Student: One valine near the target's C terminus meets the starting binder through both its side chain and its backbone. The target is Cmr5, a CRISPR type III-B protein from the TACK group.

Target sequence: MQERALSSPEERAINDFRLVYRLFQEIAKVSDRKDFGKSFRARAREMPSLLYEVGVIPALSFMYAKTDDADKQVYRIFVDFVRNIQITPEDSKKLNSTEGGYAAYLYLTLLEIKRLMPEKNMDPSTPISCIDALIGFGRVPVILPSLLMPYLLEIKRLAEAVFPSE

Starting 78-residue minibinder: MEAFLSLLSELVSRSGDPDELELSSEEIAELAEALREADPKDEKFSKLKSAFFRAYERGNEEGAQFFIRVAAKQYLKR

Predicted structure:
Amino acid sequence: MQERALSSPEERAINDFRLVYRLFQEIAKVSDRKDFGKSFRARAREMPSLLYEVGVIPALSFMYAKTDDADKQVYRIFVDFVRNIQITPEDSKKLNSTEGGYAAYLYLTLLEIKRLMPEKNMDPSTPISCIDALIGFGRVPVILPSLLMPYLLEIKRLAEAVFPSE
Amino acid sequence: MEAFLSLLSELVSRSGDPDELELSSEEIAELAEALREADPKDEKFSKLKSAFFRAYERGNEEGAQFFIRVAAKQYLKR
């Protein structure tokens, strides 16, 4: 029995989306910042097409460039929250909602890539090492964007159902 | 729509906080019946209804309950 047989991409998307929702609700509680869901929704609508147009590695690199500022605090704060480390008001003041939307979306995309390619043992908490591992494959499987789509399209539908538009 | 929101309001009043709402399988089924007949005038509510039923019909009670909590936060006034 394989792990993929235990859940569908849609069920995995629901479970991961709940985590992103919790993060953004916690940010709103500690900082009164409420625009992270809107930013994530925008990414969830944009990125599936980008993945098909430019391929997985360029799309991930673009998302990483959008989430990795000089301090790398946006992505780290999100990873800490996933690990049950509380977000402080001071941390939340450093967050940019555009970067936070990209950070959350990048993390979810890497989670699903890890599930689809378990033999590579990627760690979504370190996104540059994941991108390096994919580059090191020589050729990323041509079908990887297609394998990601059921998951990413469910994330899009959930974001549209739950988060406000621009 | 009114029947769904009325039932949801009653259930939330017992916990006081929509984020901490915990529902039995029977209560979720009751909300599902009311929600099937709800005629949303709001495209966002229509999408939320669809997301709820995708979880509910697959037996994902945690997912179904999550969408009920979202509905409570967004559509009940306090």
């Amino acid at each position: 029995m394989q792990e993929r047989a235990l859940s569908s991409p849609e069920e995995r998307a629901i479970n991961d989306f709940r985590l992103v929702y919790r993060l953004f609700q916690e940010i709103a509680k500690v900082s009164d910042r409420k625009d992270f869901g809107k930013s994530f929704r925008a990414r969830a609508r944009e990125m599936p097409s980008l993945l098909y147009e430019v391929g997985v590695i360029p799309a991930l690199s673009f998302m990483y460039a959008k989430t990795d500022d000089a301090d790398k605090q946006v992505y780290r704060i999100f990873v800490d929250f996933v690990r049950n480390i509380q977000i402080t008001p001071e941390d939340s003041k450093k967050l940019n909602s555009t970067e936070g939307g990209y950070a959350a979306y990048l993390y979810l995309t890497l989670l699903e890539i890890k599930r689809l390619m378990p033999e590579k043992n990627m760690d979504p908490s370190t996104p540059i090492s994941c991108i390096d591992a994919l580059i090191g494959f020589g050729r990323v499987p041509v079908i990887l964007p297609s394998l990601l789509m059921p998951y990413l399209l469910e994330i899009k539908r959930l974001a549209e159902a739950v988060f406000p538009s621009e | 729509m009114e029947a769904f929101l009325s039932l949801l309001s009653e259930l939330v009043s017992r916990s006081g906080d929509p984020d901490e709402l915990e529902l039995s399988s029977e209560e979720i089924a009751e909300l599902a019946e009311a929600l099937r007949e709800a005629d949303p005038k709001d495209e966002k509510f229509s999408k939320l209804k669809s997301a709820f039923f995708r979880a509910y019909e697959r037996g994902n009670e945690e997912g179904a309950q999550f969408f009920i909590r979202v509905a409570a936060k967004q559509y009940l006034k306090r």

How does the binder sit?

Tutor: Its helix 3 lies along the target's Glu154 to Val162, that same valine, while helix 4 covers target Ile14, Phe17, Arg18, Tyr21, Leu158 and Val162. Every structure and binding change here is computed, with no measurement to confirm it.

Student: What do the binder mutations R54N, F67D and V70L together do to binding?

Tutor: They are predicted to weaken it greatly, leaving no reliable pose. Binder Arg54 loses its charge pairing with target Glu154, a carboxylate replaces the ring against target Ile14 and Leu158, and position 70 grows beside target Tyr21 and Val162. Burying a charge is plausibly costly, but no mutation is isolated.

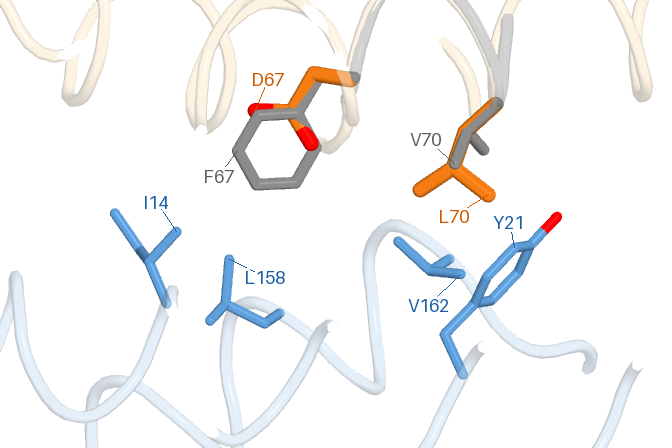
V70L and F67D overlaid on the earlier pose near target Ile14, Tyr21, Leu158 and Val162, with old side chains gray, new ones orange and target residues blue. Dashes in these pictures mark polar contacts in a single prediction; the text counts only contacts that most of the models share.

Student: Could you say whether K44M, R54Q and E62D make a favourable set?

Tutor: No, it is predicted to be very unfavourable, and the pose is again uncertain. Methionine lacks the amine of binder Lys44, which hydrogen-bonds to target Val162's backbone. Glutamine cannot form a salt bridge with target Glu154, and aspartate may be too short for target Arg18.

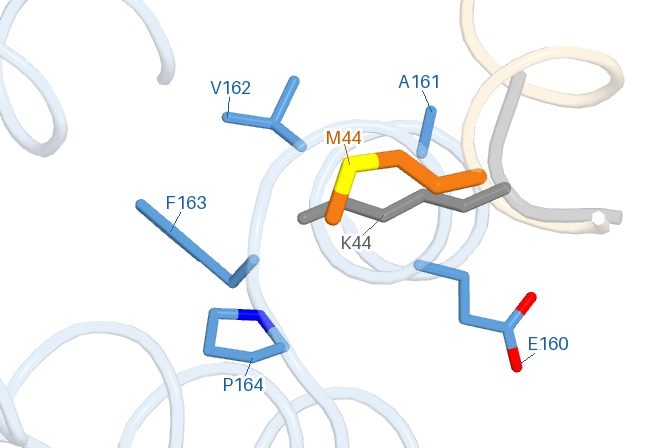
K44M overlaid on the earlier pose beside target Glu160 to Pro164.

Student: Is the K44Q, L48F, R58S mutant expected to keep, gain or lose binding?

Tutor: It is expected to gain, and becomes the running best. Binder Gln44 hydrogen-bonds to the backbones of target Glu160 and Phe163, where lysine reaches Val162. An amide both donates and accepts, which may suit this helix end. Binder Phe48 only grazes target Ala161, and Ser58 gives up arginine's hydrogen bond to target Ser8.

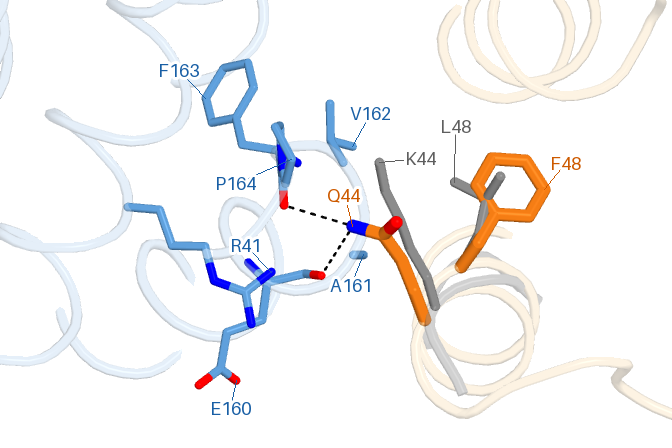
K44Q and L48F with target Arg41 and Glu160 to Pro164.

Student: Is Q44K with A55I and N60D neutral for binding?

Tutor: No, it is predicted to be detrimental. Binder Ile55 gains packing on target Ile14, and Asp60, in a loop, stays marginal. But Lys44 makes none of glutamine's backbone hydrogen bonds, and binder Glu62 loses its salt bridge to target Arg18. Those losses may outweigh the packing.

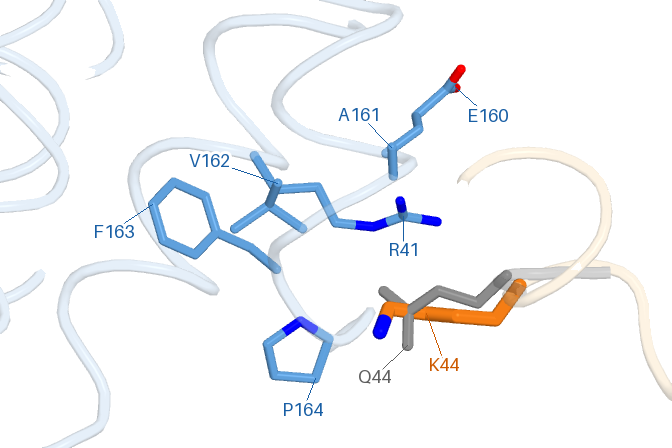
Q44K with target Arg41 and Glu160 to Pro164.

Student: State whether R54H with F66W and Q74N is favourable or unfavourable.

Tutor: Unfavourable, by prediction. Binder Trp66 keeps phenylalanine's contacts with target Phe17, Arg18 and Tyr21 and adds Val162, whose backbone Asn74 also bonds. However, His54 loses the salt bridge to target Glu154, and binder Gln44 loosens its hold, which could explain the decline.

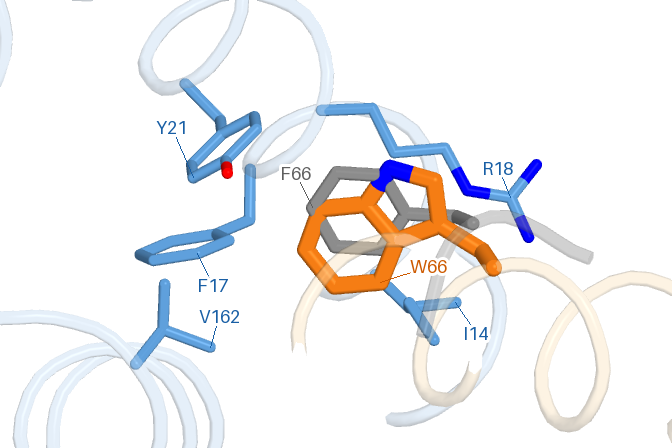
F66W among target Ile14, Phe17, Arg18, Tyr21 and Val162.

Student: Can the R69Q, Q74N mutant out-bind the running best?

Tutor: Yes, the model says it can, so both carry forward. Binder Gln74 only brushes target Val162, whereas the shorter Asn74 hydrogen-bonds to its backbone. Position 69 has no lasting contact either way. A salt bridge also appears between binder Asp19 and target Lys29, so asparagine cannot take sole credit.

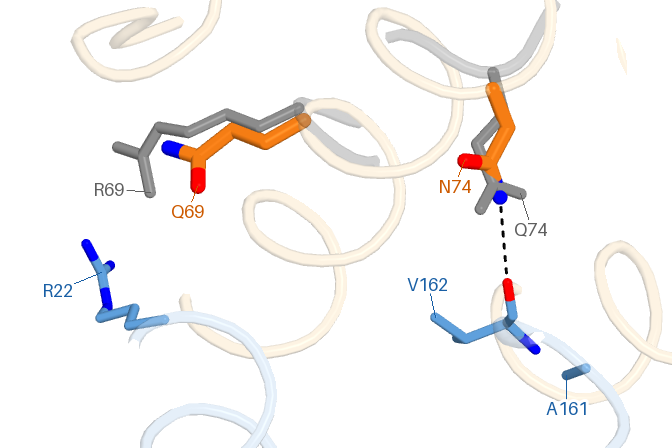
Q74N and R69Q with target Arg22, Ala161 and Val162.

Student: What do F67W and V70R do to binding?

Tutor: They weaken it sharply in the prediction, and no dependable pose emerges. Binder Phe67 rests on target Leu158, and Val70 on target Tyr21 and Val162. A larger ring and a long charged chain probably overcrowd this nonpolar patch.

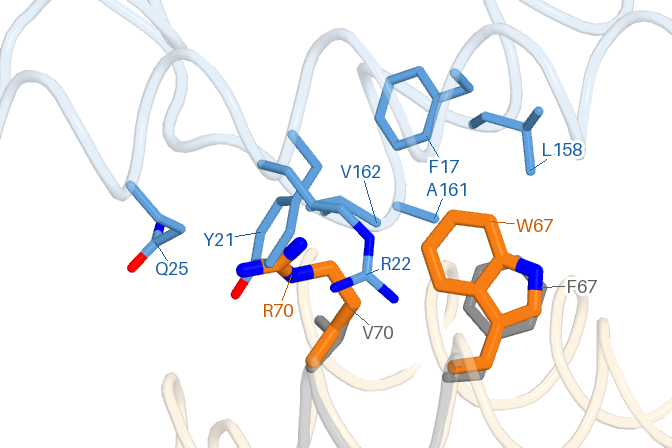
F67W and V70R overlaid on the earlier pose near target Phe17, Tyr21, Leu158 and Val162.

Student: Is R54V alone a favourable change?

Tutor: No, it is predicted to be unfavourable. Binder Arg54 pairs with target Glu154, while the short, uncharged valine makes no steady contact. This single mutation suggests that the salt bridge is worth having, despite the like charge of target Arg157 nearby.

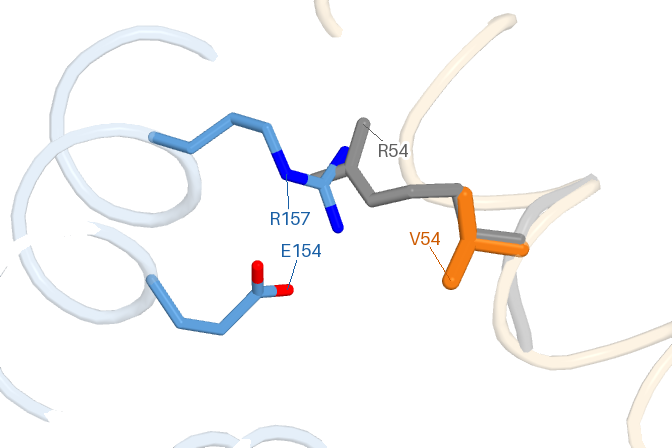
R54V with target Glu154 and Arg157.

Student: Should the E62R, V70A, N74R mutant keep, gain or lose binding?

Tutor: It is expected to lose a great deal. Binder Arg62 puts a like charge beside target Arg18 in place of a salt bridge. Ala70 scarcely reaches target Tyr21 and leaves Val162, while Arg74 drops the hydrogen bond to Val162's backbone. Any of these could contribute.

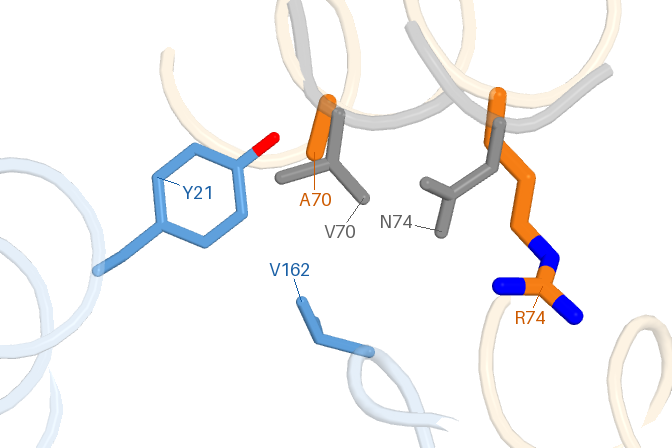
V70A and N74R with target Tyr21 and Val162.

Student: Is A55I by itself neutral?

Tutor: No, it is predicted to be beneficial and joins the running best. Binder Ala55 hardly reaches target Ile14, whereas isoleucine packs against it, as does binder Phe67 now. Filling that gap probably helps, which suggests that the earlier mutant containing A55I suffers from its other mutations.

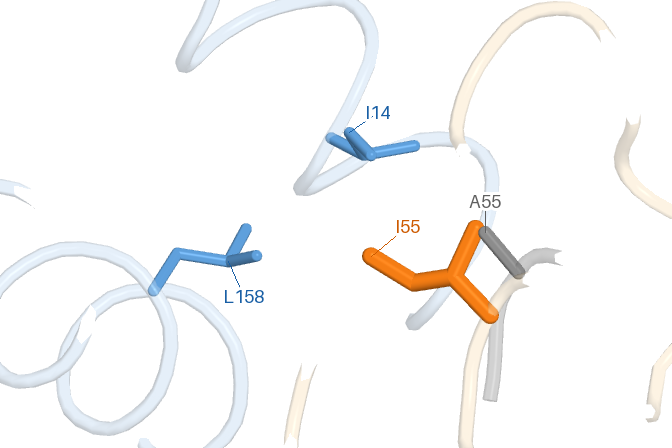
A55I with target Ile14 and Leu158.

Student: Is F48L with R54K and F67Y favourable or unfavourable?

Tutor: Strongly unfavourable, as modelled. Binder position 48 stays peripheral. Lys54 forms salt bridges with target Glu10 and Glu154 but loses arginine's packing on Arg157. Tyr67 keeps target Ile14 and Leu158 while losing Ala161 and Val162. Its hydroxyl may suit that greasy surface poorly, though the contacts don't fully explain so large a drop.

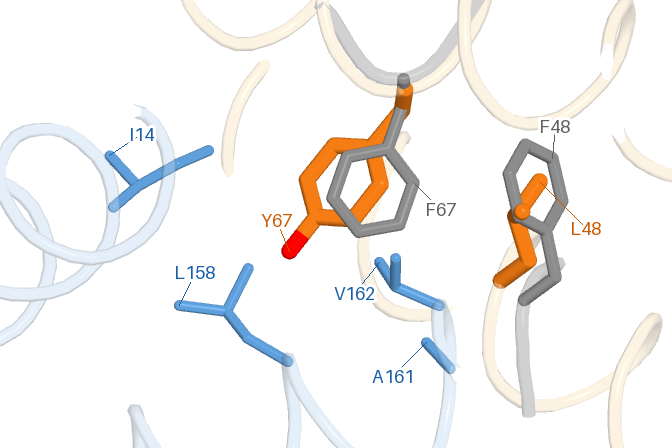
F67Y and F48L with target Ile14, Leu158, Ala161 and Val162.

Student: Can the S6K, F67L mutant out-bind the running best?

Tutor: Yes, it is predicted to, and both mutations stay. Binder position 6, on helix 1, has no steady target contact. Leu67 keeps only target Ile14, giving up Leu158, Ala161 and Val162, while binder Arg54 gains packing on target Glu154. The contacts don't readily explain the gain, though a smaller side chain may let the helices settle.

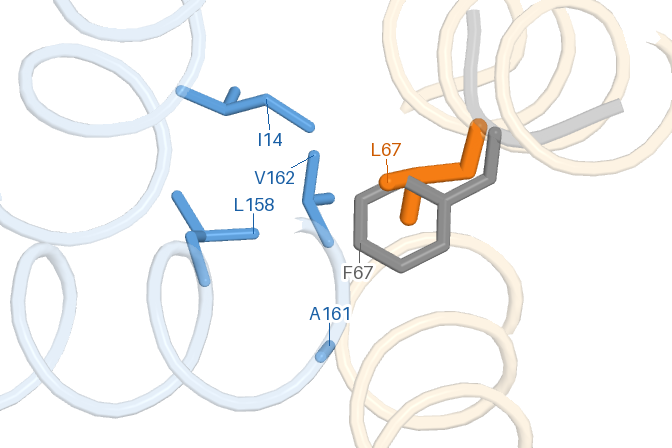
F67L with target Ile14, Leu158, Ala161 and Val162.

Student: What do I55H, V70T and K73E do to binding?

Tutor: They strengthen it in the prediction, giving a new running best. Binder His55 retains the packing on target Ile14, adds Glu10 and hydrogen-bonds to Glu154, so its polar ring seems suited to this border between greasy and acidic residues. Thr70, shaped like valine, keeps target Tyr21 and Val162. Glu73 gives up lysine's hydrogen bond to target Gln25. Histidine is a plausible cause, but is not isolated.

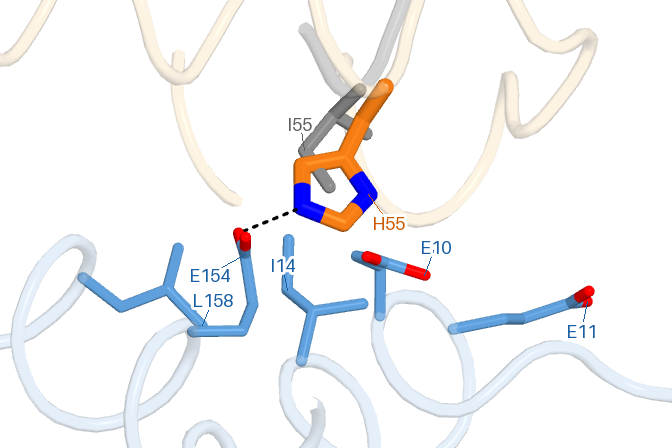
I55H with target Glu10, Glu11, Ile14, Glu154 and Leu158.

Student: Could you say whether K47E is favourable?

Tutor: It is predicted to be neutral, so lysine stays. Binder Lys47 pairs with target Glu160 but sits near the positive Arg41 and Arg45. Glutamate trades those for a like charge beside Glu160, and both side chains pack on Glu160 and Ala161. The charge effects may roughly cancel.

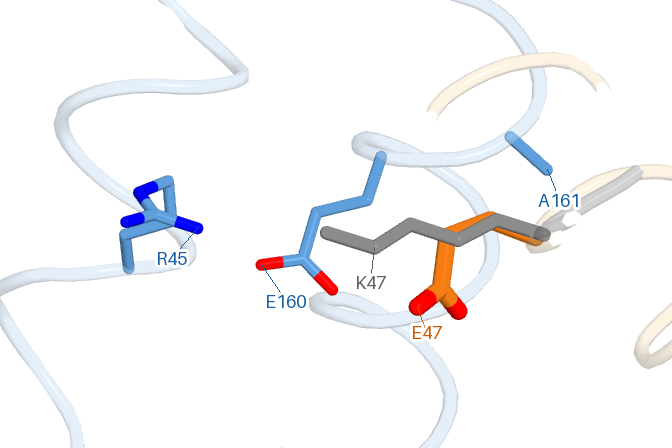
K47E with target Arg45, Glu160 and Ala161.

Student: Is the E62K mutant expected to keep, gain or lose binding?

Tutor: It is expected to keep about the same binding, and is not adopted. By now binder Glu62 only skims target Arg18, so there is no salt bridge to lose. Lysine brings a like charge close, apparently at little cost.

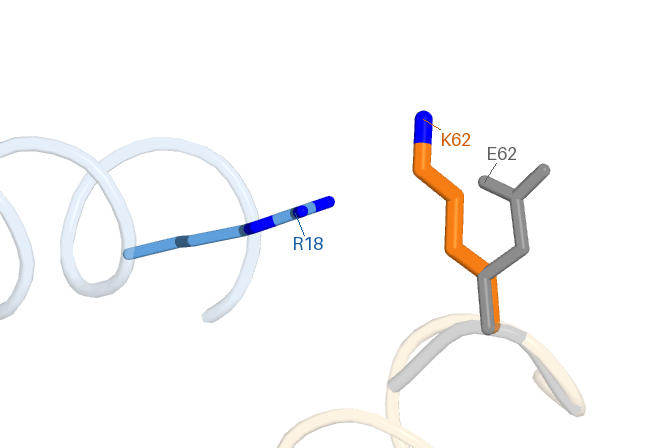
E62K beside target Arg18.

Student: Are E62W and L67F neutral together?

Tutor: No, they are predicted to be highly detrimental. Binder Trp62 packs on target Ile14 and Asn15, and Phe67 adds target Leu158 and Val162. Meanwhile binder Gln44 loses its hydrogen bonds to the backbones of target Ala161 and Val162. The added bulk may shift the binder away from them.

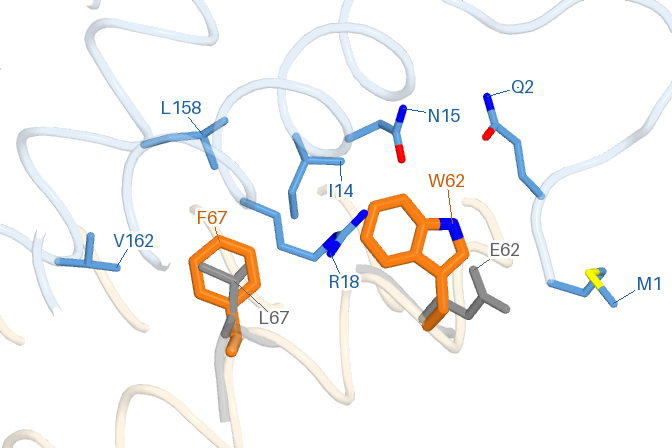
L67F and E62W with target Ile14, Asn15, Arg18, Leu158 and Val162.

Student: State whether K47N with L67W is favourable or unfavourable.

Tutor: Very unfavourable in the prediction, with no trustworthy pose. Binder Asn47 cannot keep the salt bridge to target Glu160, and tryptophan replaces the compact leucine against target Ile14. Since reversing the charge at 47 is tolerated, crowding at 67 seems the likelier cause.

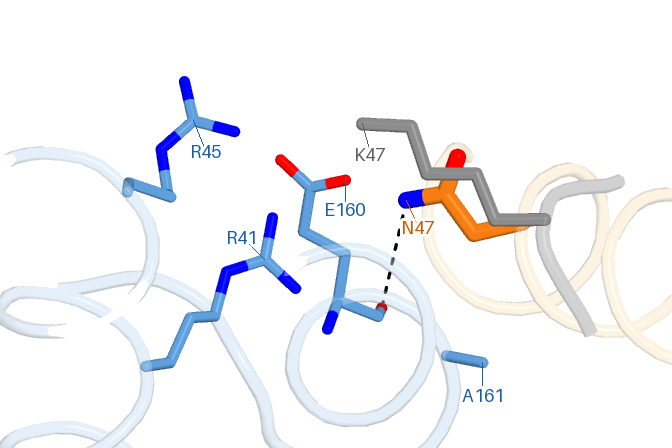
K47N overlaid on the earlier pose near target Arg41, Arg45, Glu160 and Ala161.

Student: Which design is best overall?

Tutor: The one carrying S6K, K44Q, L48F, A55H, R58S, F67L, R69Q, V70T, K73E and Q74N. It is predicted to bind far better than the start, with a confidently modelled interface.

Final sequence: MEAFLKLLSELVSRSGDPDELELSSEEIAELAEALREADPKDEQFSKFKSAFFRHYESGNEEGAQFLIQTAAENYLKR

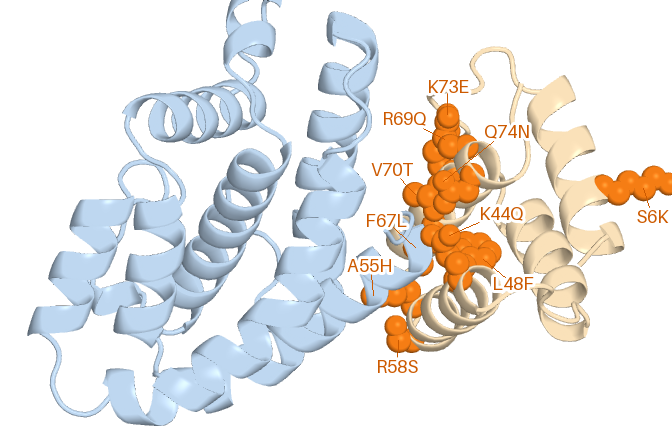
The whole final complex, with the target pale blue, the binder pale orange and side chains that differ from the start as orange spheres.

Student: What does this target want from a binder?

Tutor: The predictions favor amides at binder positions 44 and 74, bonding to the target backbone from Ala161 to Phe163. They favor arginine at 54 against target Glu154, and a residue at 55 that reaches target Ile14, with histidine also bonding to Glu154. On helix 4, the best design sets Phe66 against target Ile14, Phe17, Arg18 and Tyr21, a compact Leu67 against Ile14, and a small branched side chain at 70 against Tyr21 and Val162. Positions 47 and 62 each tolerate a charge reversal in that design.

They disfavor losing Arg54. They also warn against aspartate, tyrosine or tryptophan at 67, and leucine, arginine or alanine at 70, although those appear only alongside other mutations. A snug fit that preserves the backbone hydrogen bonds seems to matter more than extra bulk.